# Substitutions in a minibinder against YfaX

The target was YfaX, a transcriptional regulator from Gammaproteobacteria, possibly represented here by a single domain.

Target sequence: MRSHEGKSLSLYRSGIGKCLLAWQPAAVQQSIIEELVWEQMTPTTITHPQRLYEELARIRRQGWSYDNGEDYADVRCVAAPVFNANNELTAAISVVGTRLQINEEYRDYLAGKAIACARDISRLLGWKSPFDLQAS

Starting binder, 63 residues: MSLKERIKKIEKKILKDGNKIRVLLLLKSANSEEEREKLKKLIKKFIKKYPNMKIQIDEIIVN

Here is the predicted structure of the unmutated complex.
Amino acid sequence: MRSHEGKSLSLYRSGIGKCLLAWQPAAVQQSIIEELVWEQMTPTTITHPQRLYEELARIRRQGWSYDNGEDYADVRCVAAPVFNANNELTAAISVVGTRLQINEEYRDYLAGKAIACARDISRLLGWKSPFDLQAS
Amino acid sequence: MSLKERIKKIEKKILKDGNKIRVLLLLKSANSEEEREKLKKLIKKFIKKYPNMKIQIDEIIVN
């Protein structure tokens, strides 16, 4: 298990993986999801395609992803997307901690920080947010 | 306890215990080395803003 740390990225069980998947085109999402081997790792693991599609839609609406102990019961992760000048997802930034380090109240605060950081990096890459384009 | 005081307490705990910032690089097969290096350079600049946080960078190549 520890040998998989940092090298094994679950697209449906990790905050950073779900973040990556949420910003893929629908056809790419479908292709990946149809090939997933579903495995219940913890009580909160998403193990149904329909539930994953709903989660990805929620991630896109709120702008960040949350791992609620879905791969490892004691792990929490908040992730946010980084975009390039073509408005394409090119990276994801996550803050990873334990259940005790990232509780419900702190989660929302960290989500804001992750989004702000991801946005700063995106703008340095040439990204123009929808708000920036409308304001200009 | 006020919300501000609660947030400050949590920040102190997270900084004391060390948190990991994980950066996932989504690399398309067509991405140039120049684009990858620019992204890595910007990420390293971000790291210097948060010296008390542990950073782990992972790369995933997609077509």

The site on the target included a strand running from Thr90 to Thr98, a helical face from Leu110 to Leu125, and nearby Ile16, Leu20 and Val75. It was largely nonpolar, with charges at Lys113 and Asp120.

All structures were predicted, and each substitution's effect was inferred from a computed assessment of the interface, with nothing measured. Every round began from the incumbent, the best design so far.

## Round 1: Arg6→Leu + Val23→Arg

Arg6 lay in the binder's first helix and Val23 in its first strand. Neither had assignable contacts, because the starting design could not be placed reliably on the target. The variant ranked worse and was dropped. Its placement was also uncertain, so no contact explained the cost of moving a positive charge from helix to strand.

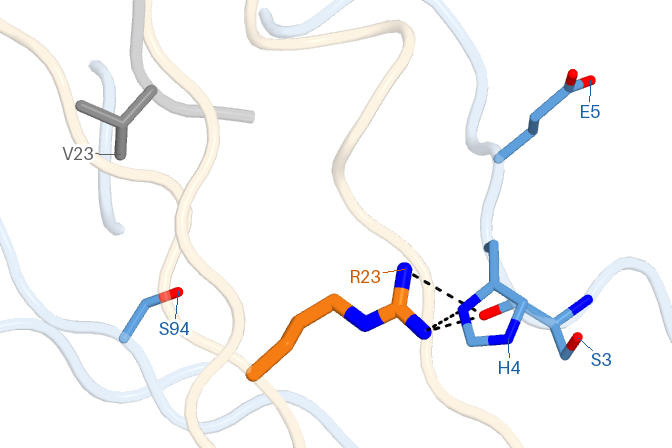
Val23→Arg near target Ser3, His4, Glu5 and Ser94, with the old binder laid onto the new pose, the old side chain gray, the new one orange and target residues blue. Here and below, any dashes link polar atoms that lie close in one sampled model; the text goes by what most predictions agree on, which may be fewer bonds.

## Round 2: Arg22→Leu + Asp58→Tyr

Charged residues in the binder's first and second strands, neither with a known partner, became more hydrophobic. Predicted affinity fell. The added nonpolar surface produced no definite binding mode, and the starting design remained the incumbent.

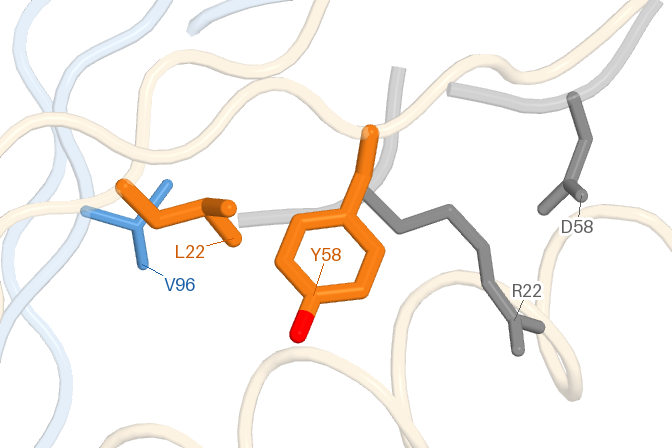
Arg22→Leu + Asp58→Tyr with target Val96, the old binder superimposed on the new pose.

## Round 3: Glu11→Val + Gln56→Arg

This pair removed an acid from the binder's first helix and added a base to its second strand, at positions without established contacts. The variant was predicted to bind more weakly. It was more positively charged, but its docking was too uncertain to suggest a cause.

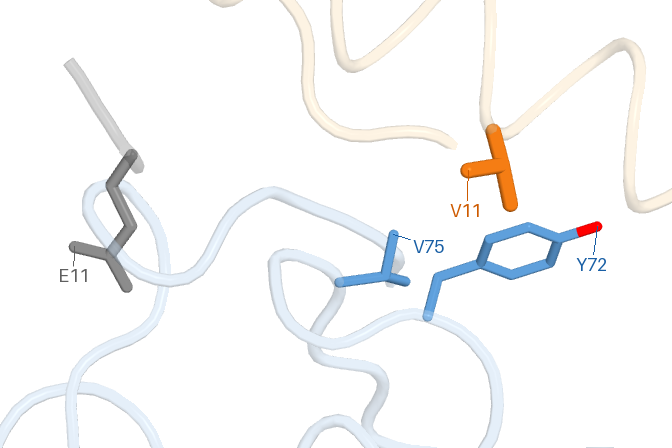
Glu11→Val with target Tyr72 and Val75, the old binder overlaid on the new pose.

## Round 4: Ile10→Ser + Lys38→Arg

Binder Ile10, in the first helix, became small and polar, while position 38 in the second helix kept its charge. Neither had a defined partner. Predicted binding was essentially unchanged, and the binder's position stayed unresolved.

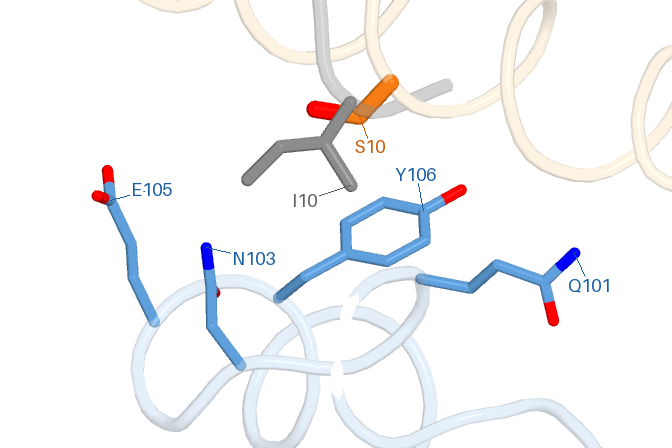
Ile10→Ser with target Gln101, Asn103, Glu105 and Tyr106.

## Round 5: Arg6→Lys + Leu24→Ala

A conservative exchange in the first helix accompanied the trimming of first-strand Leu24 to a methyl side chain, again with no trustworthy contacts beforehand. The design ranked about the same. With neither version docked convincingly, this said little about the leucine's value in a formed interface.

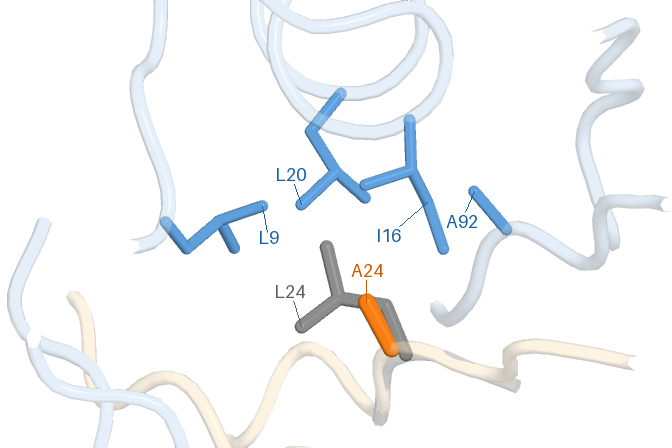
Leu24→Ala with target Leu9, Ile16, Leu20 and Ala92.

## Round 6: Glu11→Leu + Arg22→Asn

Binder Glu11 and Arg22, still without identifiable partners, both lost their charges. Predicted binding was reduced, and no reliable interface appeared. Each position had now featured in two unfavorable pairs, but neither had been changed alone, so the cause remained open.

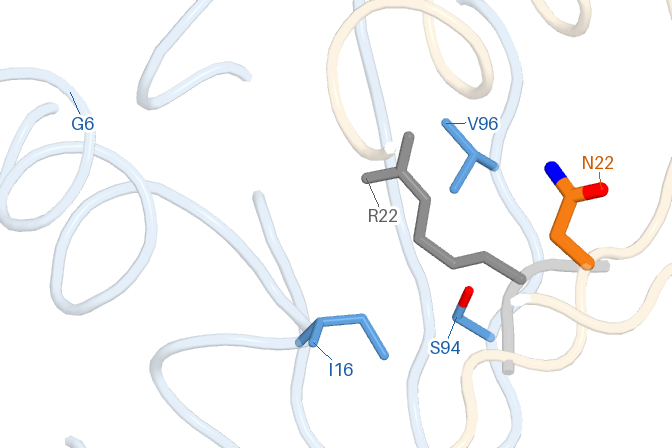
Arg22→Asn with target Gly6, Ile16, Ser94 and Val96.

## Round 7: Ile7→Pro + Asp58→Gln

Proline entered the undocked binder's first helix, and an amide replaced the acid at position 58 in its second strand. The ranking hardly moved. Proline usually strains a helix, but there was probably no settled interface for such strain to disturb.

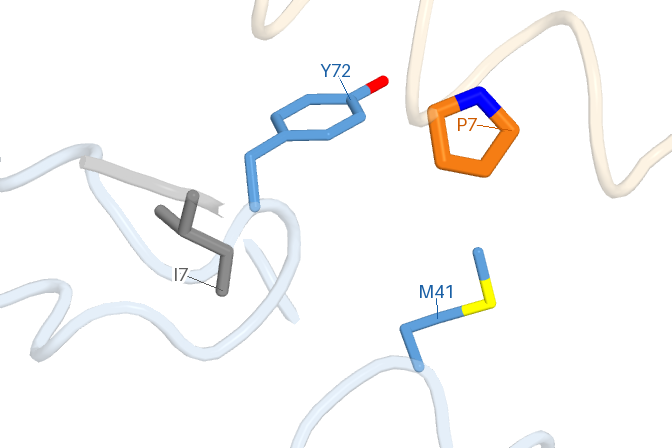
Ile7→Pro with target Met41 and Tyr72, the old binder aligned to the new pose.

## Round 8: Asn19→Tyr + Leu24→His

Two residues of the binder's first strand, neither with dependable contacts, were given aromatic rings. Predicted affinity stayed about level. The new side chains did not establish a clear orientation on the target.

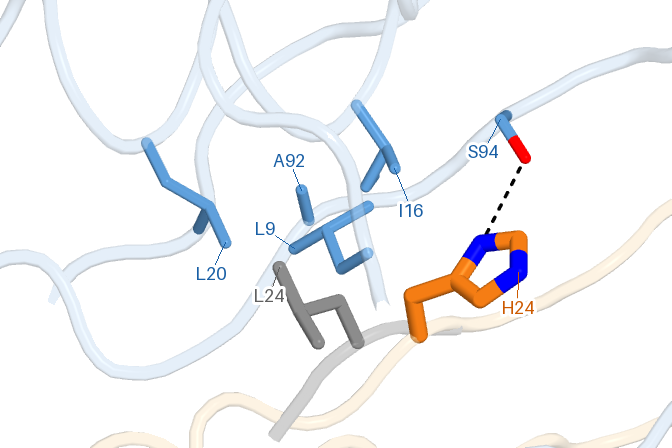
Leu24→His with target Leu9, Ile16, Leu20, Ala92 and Ser94.

## Round 9: Ile14→Tyr + Ile21→Gln

Isoleucines in the binder's first helix and first strand, their partners unknown, gave way to side chains capable of hydrogen bonding. The variant ranked alongside the incumbent. Its complex was likewise too uncertain to interpret.

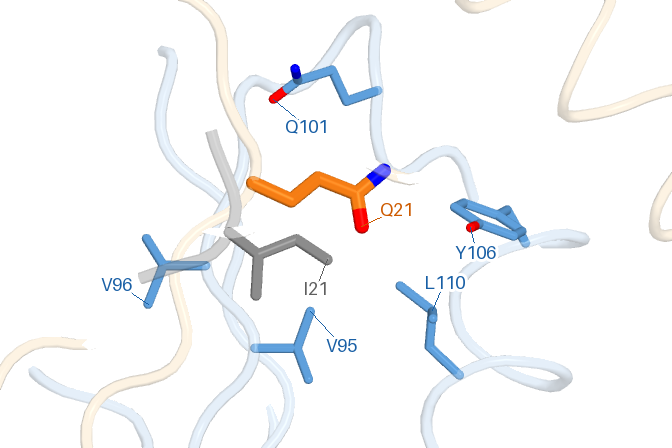
Ile21→Gln with target Val95, Val96, Gln101, Tyr106 and Leu110, the old binder overlaid on the new pose.

## Round 10: Asn19→Met + Leu24→Arg

In the binder's first strand, polar Asn19 became nonpolar and Leu24 became charged. Neither had an assigned contact. Predicted binding showed no real change, and the variant found no definite seat on the target.

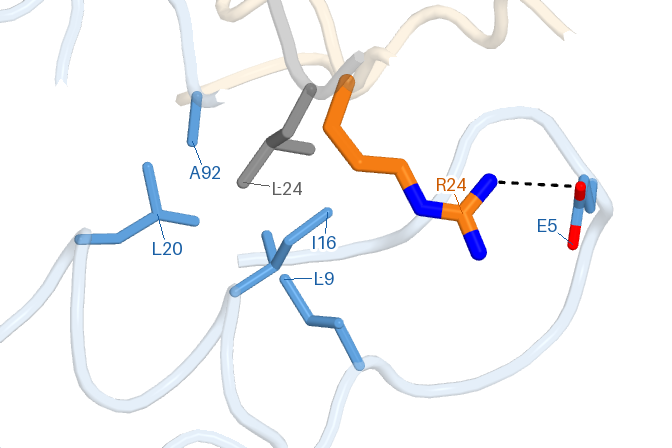
Leu24→Arg with target Glu5, Leu9, Ile16, Leu20 and Ala92.

## Round 11: Val23→Ile + Leu24→Thr

These first-strand neighbors, with no firm contacts to lose, received β-branched side chains of the kind that generally suit strands. The design ranked much as before. Strand preference alone was apparently insufficient to locate the binder.

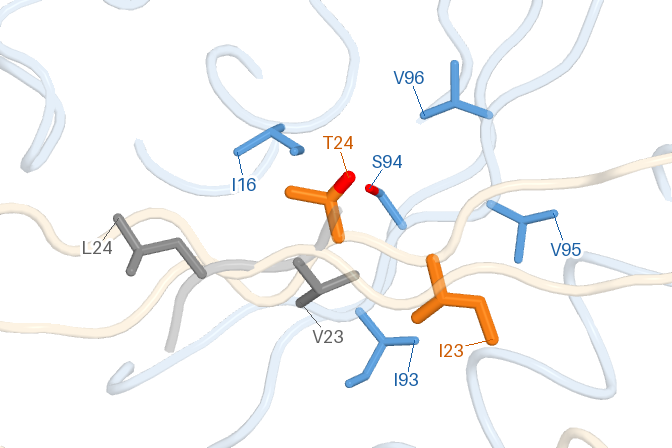
Val23→Ile + Leu24→Thr with target Ile16 and Ile93 through Val96, the old binder superimposed on the new pose.

## Round 12: Asp17→Leu + Leu42→Thr

Binder Asp17 in the first helix became hydrophobic, and Leu42 in the second became smaller and more polar. Their original partners were undetermined. Predicted affinity was about the same. This time contacts could be described: Leu17 rested against target Leu110, and Thr42 against target Leu125. Reaching the target helix in this way brought no clear advantage, and the starting design was kept.

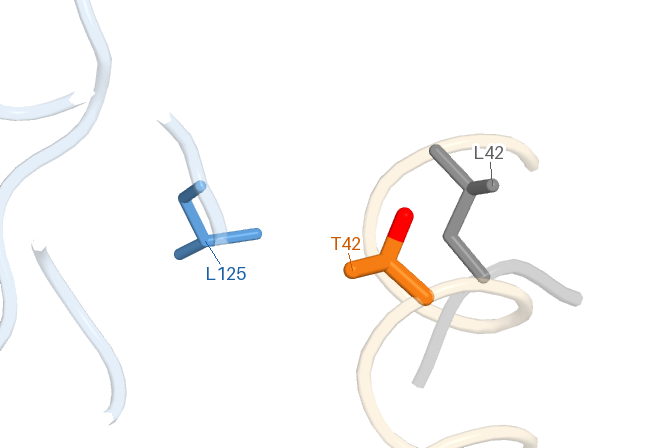
Leu42→Thr with target Leu125, the old binder laid onto the new pose.

## Round 13: Ile10→Met + Ile60→Tyr

Flexible methionine entered the binder's first helix and tyrosine its second strand, replacing isoleucines without known contacts. Predicted binding was effectively unchanged. The arrangement of the two chains remained ambiguous.

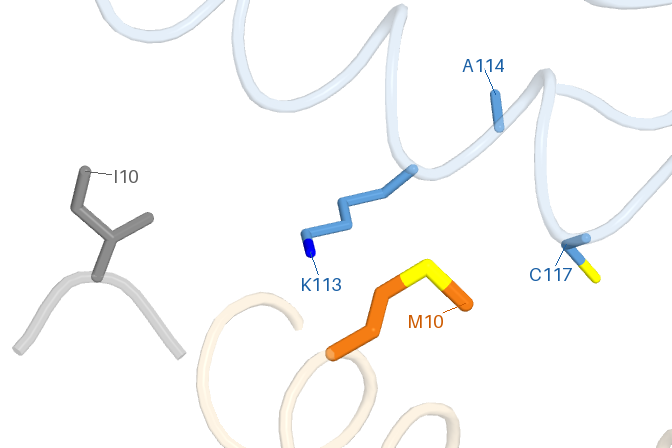
Ile10→Met with target Lys113, Ala114 and Cys117, the old binder aligned to the new pose.

## Round 14: Gly18→Val + Pro51→Phe

Both positions lay in binder loops, Gly18 just before the first strand and Pro51 just after the second helix. Neither had a reliable target contact. The variant was predicted to bind far more tightly and became the incumbent.

Val18 packed against target Gly97 and Thr98, at the end of the target strand. Phe51 lay against target Val95, Lys113 and Ala114, bridging that strand and the helix. Valine offers nonpolar surface that glycine lacks, and a phenyl ring reaches much farther than proline, so the two loops plausibly acted as anchors. Replacing glycine and proline also changes the backbone shapes a loop prefers. The substitutions arrived together, so neither could be credited alone.

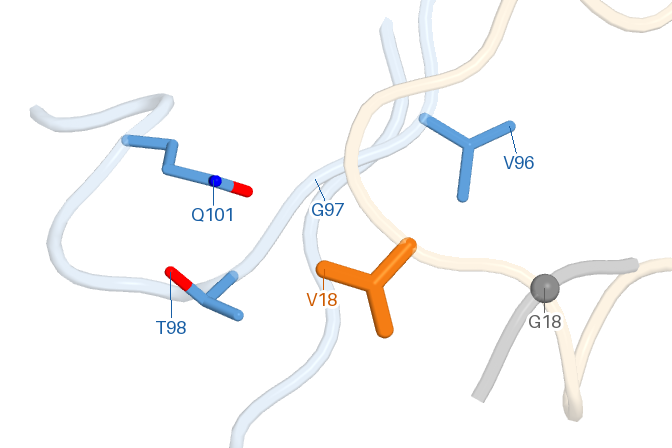
Gly18→Val with target Val96, Gly97, Thr98 and Gln101, the old binder overlaid on the new pose.

## Round 15: Lys45→Glu + Phe46→Ile

In the new incumbent's second helix, Lys45 made no persistent contact with the target, while Phe46 lay against target Asp120, Ile121 and Leu124. The pair was predicted to stabilize the complex, and both substitutions were carried forward.

Glu45 also stayed free of steady contacts, and Ile46 touched the same residues as the phenylalanine had. The binder shifted, however. Its Lys20 now packed against target Val96, Val23 against target Ile93, and Ile47 against target Cys117. In exchange, binder Arg22 lost a backbone hydrogen bond to target Ser94, although their main chains were paired afterward, and binder Leu42 left target Ile121 and Leu125.

The smaller isoleucine may have let the helix and strand settle more snugly while covering the same patch. The charge reversal at position 45 could also have contributed.

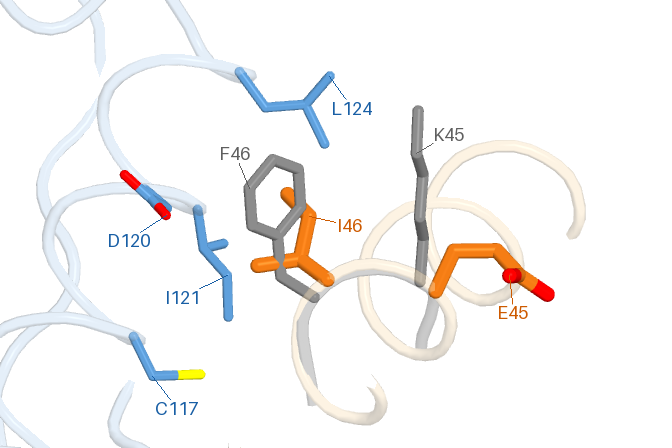
Lys45→Glu + Phe46→Ile with target Cys117, Asp120, Ile121 and Leu124.

## Round 16: Leu24→Lys + Leu26→Ile

In the binder's first strand, Leu24 touched target Ile16 and Leu20 and paired its backbone with target Ala92. Leu26 packed against target Thr90 and hydrogen-bonded to it through the backbone. Predicted binding was about unchanged, so the incumbent kept both leucines.

Lys24 preserved the old contacts and also reached target Leu9, while Ile26 reproduced the interactions with Thr90. Lysine's long hydrocarbon stem probably stood in for leucine, and main-chain pairing can survive a change of side chain. The added contact brought no evident net gain.

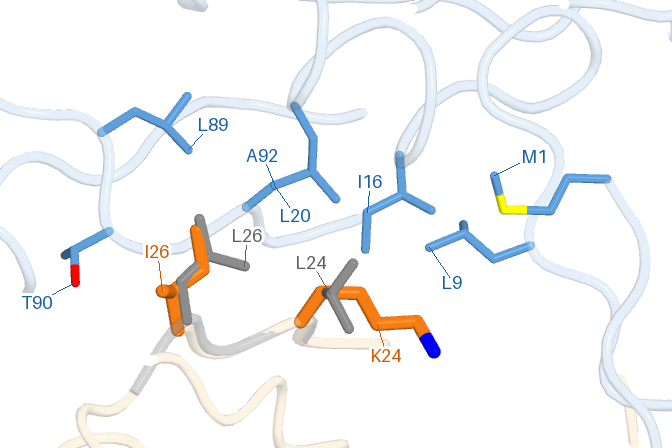
Leu24→Lys + Leu26→Ile with target Leu9, Ile16, Leu20, Thr90 and Ala92 among the residues drawn.

## Round 17: Lys20→Phe + Leu26→His

Binder Lys20 paired its backbone with target Val96 and packed against it. Farther along the same strand, Leu26 engaged target Thr90. Predicted affinity fell, and the variant was set aside.

Phe20 retained both interactions with Val96. His26 kept the packing and main-chain pairing with Thr90 but lost a further backbone hydrogen bond to it, and binder Val18 no longer touched target Gly97. The rings may have fitted the ends of the strand less well than the aliphatic chains, loosening its alignment. Their separate effects were not resolved.

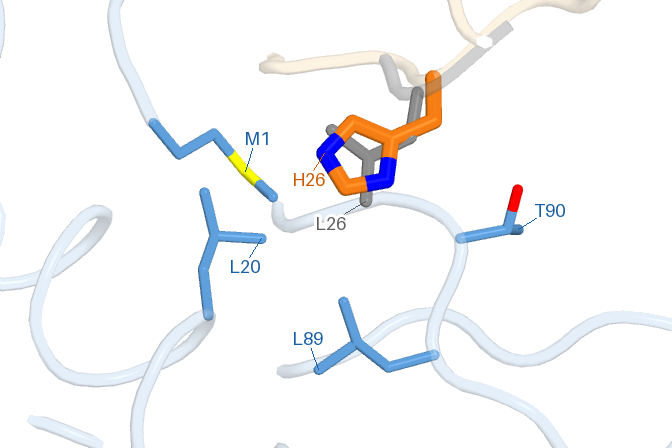
Leu26→His with target Met1, Leu20, Leu89 and Thr90.

## Round 18: Val18→Ile + Ile21→Gln

In the incumbent, loop residue Val18 nestled against target Val75, Val96 and Gly97, and first-strand Ile21 covered target Val95. The substitutions enlarged the former and made the latter polar. The variant ranked far worse and was rejected.

The binder moved. Ile18 now touched target Thr98 and made a backbone hydrogen bond to target Gln101, while Gln21 lay against Gln101 instead of Val95. Binder Leu26 gained contact with target Leu20, but binder Asn19 and Lys20 lost their main-chain hydrogen bonds to target Val96, and Lys20 lost its packing there too.

This end of the strand pairing had apparently come undone. Glutamine may have been a poor partner for nonpolar Val95, isoleucine may have crowded the loop, or both. Ile21→Gln had been part of a neutral pair in round 9, but that binder had no established interface to lose.

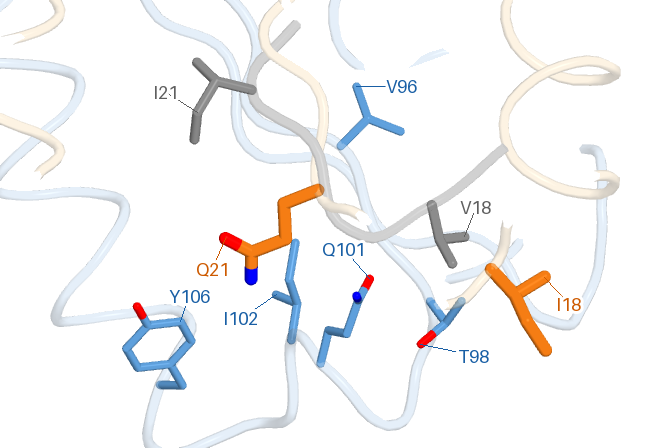
Val18→Ile + Ile21→Gln with target Val96, Thr98, Gln101, Ile102 and Tyr106, the old binder superimposed on the new pose.

## Gly18→Val + Lys45→Glu + Phe46→Ile + Pro51→Phe

The best design overall came from round 15 and carried these four substitutions. It ranked far better than the start, and its interface was predicted with confidence.

Final sequence: MSLKERIKKIEKKILKDVNKIRVLLLLKSANSEEEREKLKKLIKEIIKKYFNMKIQIDEIIVN

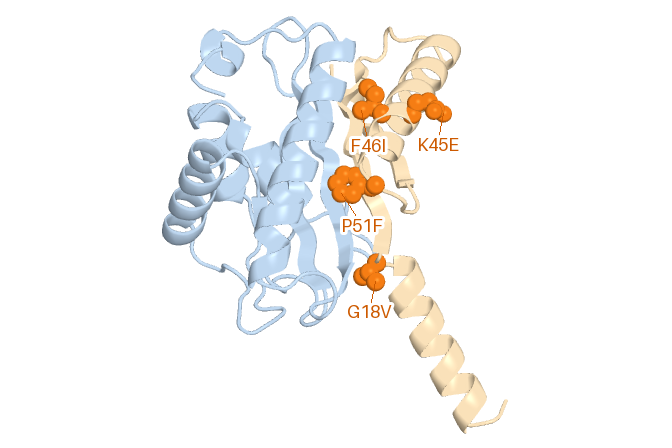
The whole final complex, with the target pale blue, the binder pale orange and side chains that differ from the start as orange spheres.

## What the predictions favored

The predictions favored a binder strand paired along the target strand. Binder Asn19 and Lys20 bonded through the main chain to target Val96, Arg22 to target Ser94, Leu24 to target Ala92, and Leu26 to target Thr90. Aliphatic side chains accompanied this pairing, with binder Ile21 on target Val95, Val23 on target Ile93, and Leu24 on target Ile16 and Leu20. Lysine at 24 together with isoleucine at 26 was tolerated.

They also favored a hydrophobic helical face beside that strand. Binder Leu42, Ile43, Ile46 and Ile47 covered target Cys117, Ile121 and Leu124, while binder Tyr50 hydrogen-bonded to target Asp120 and Lys113. Isoleucine was preferred to phenylalanine at 46, at least alongside Glu45.

The largest predicted gain came with nonpolar side chains in both loops: a compact valine at 18, and an aromatic ring at 51 that finally rested on target Val95, Lys113 and Cys117. The combinations to avoid were extra bulk at 18 with a polar residue at 21, and rings at both 20 and 26. Each cost backbone hydrogen bonds to the target strand and reduced predicted binding.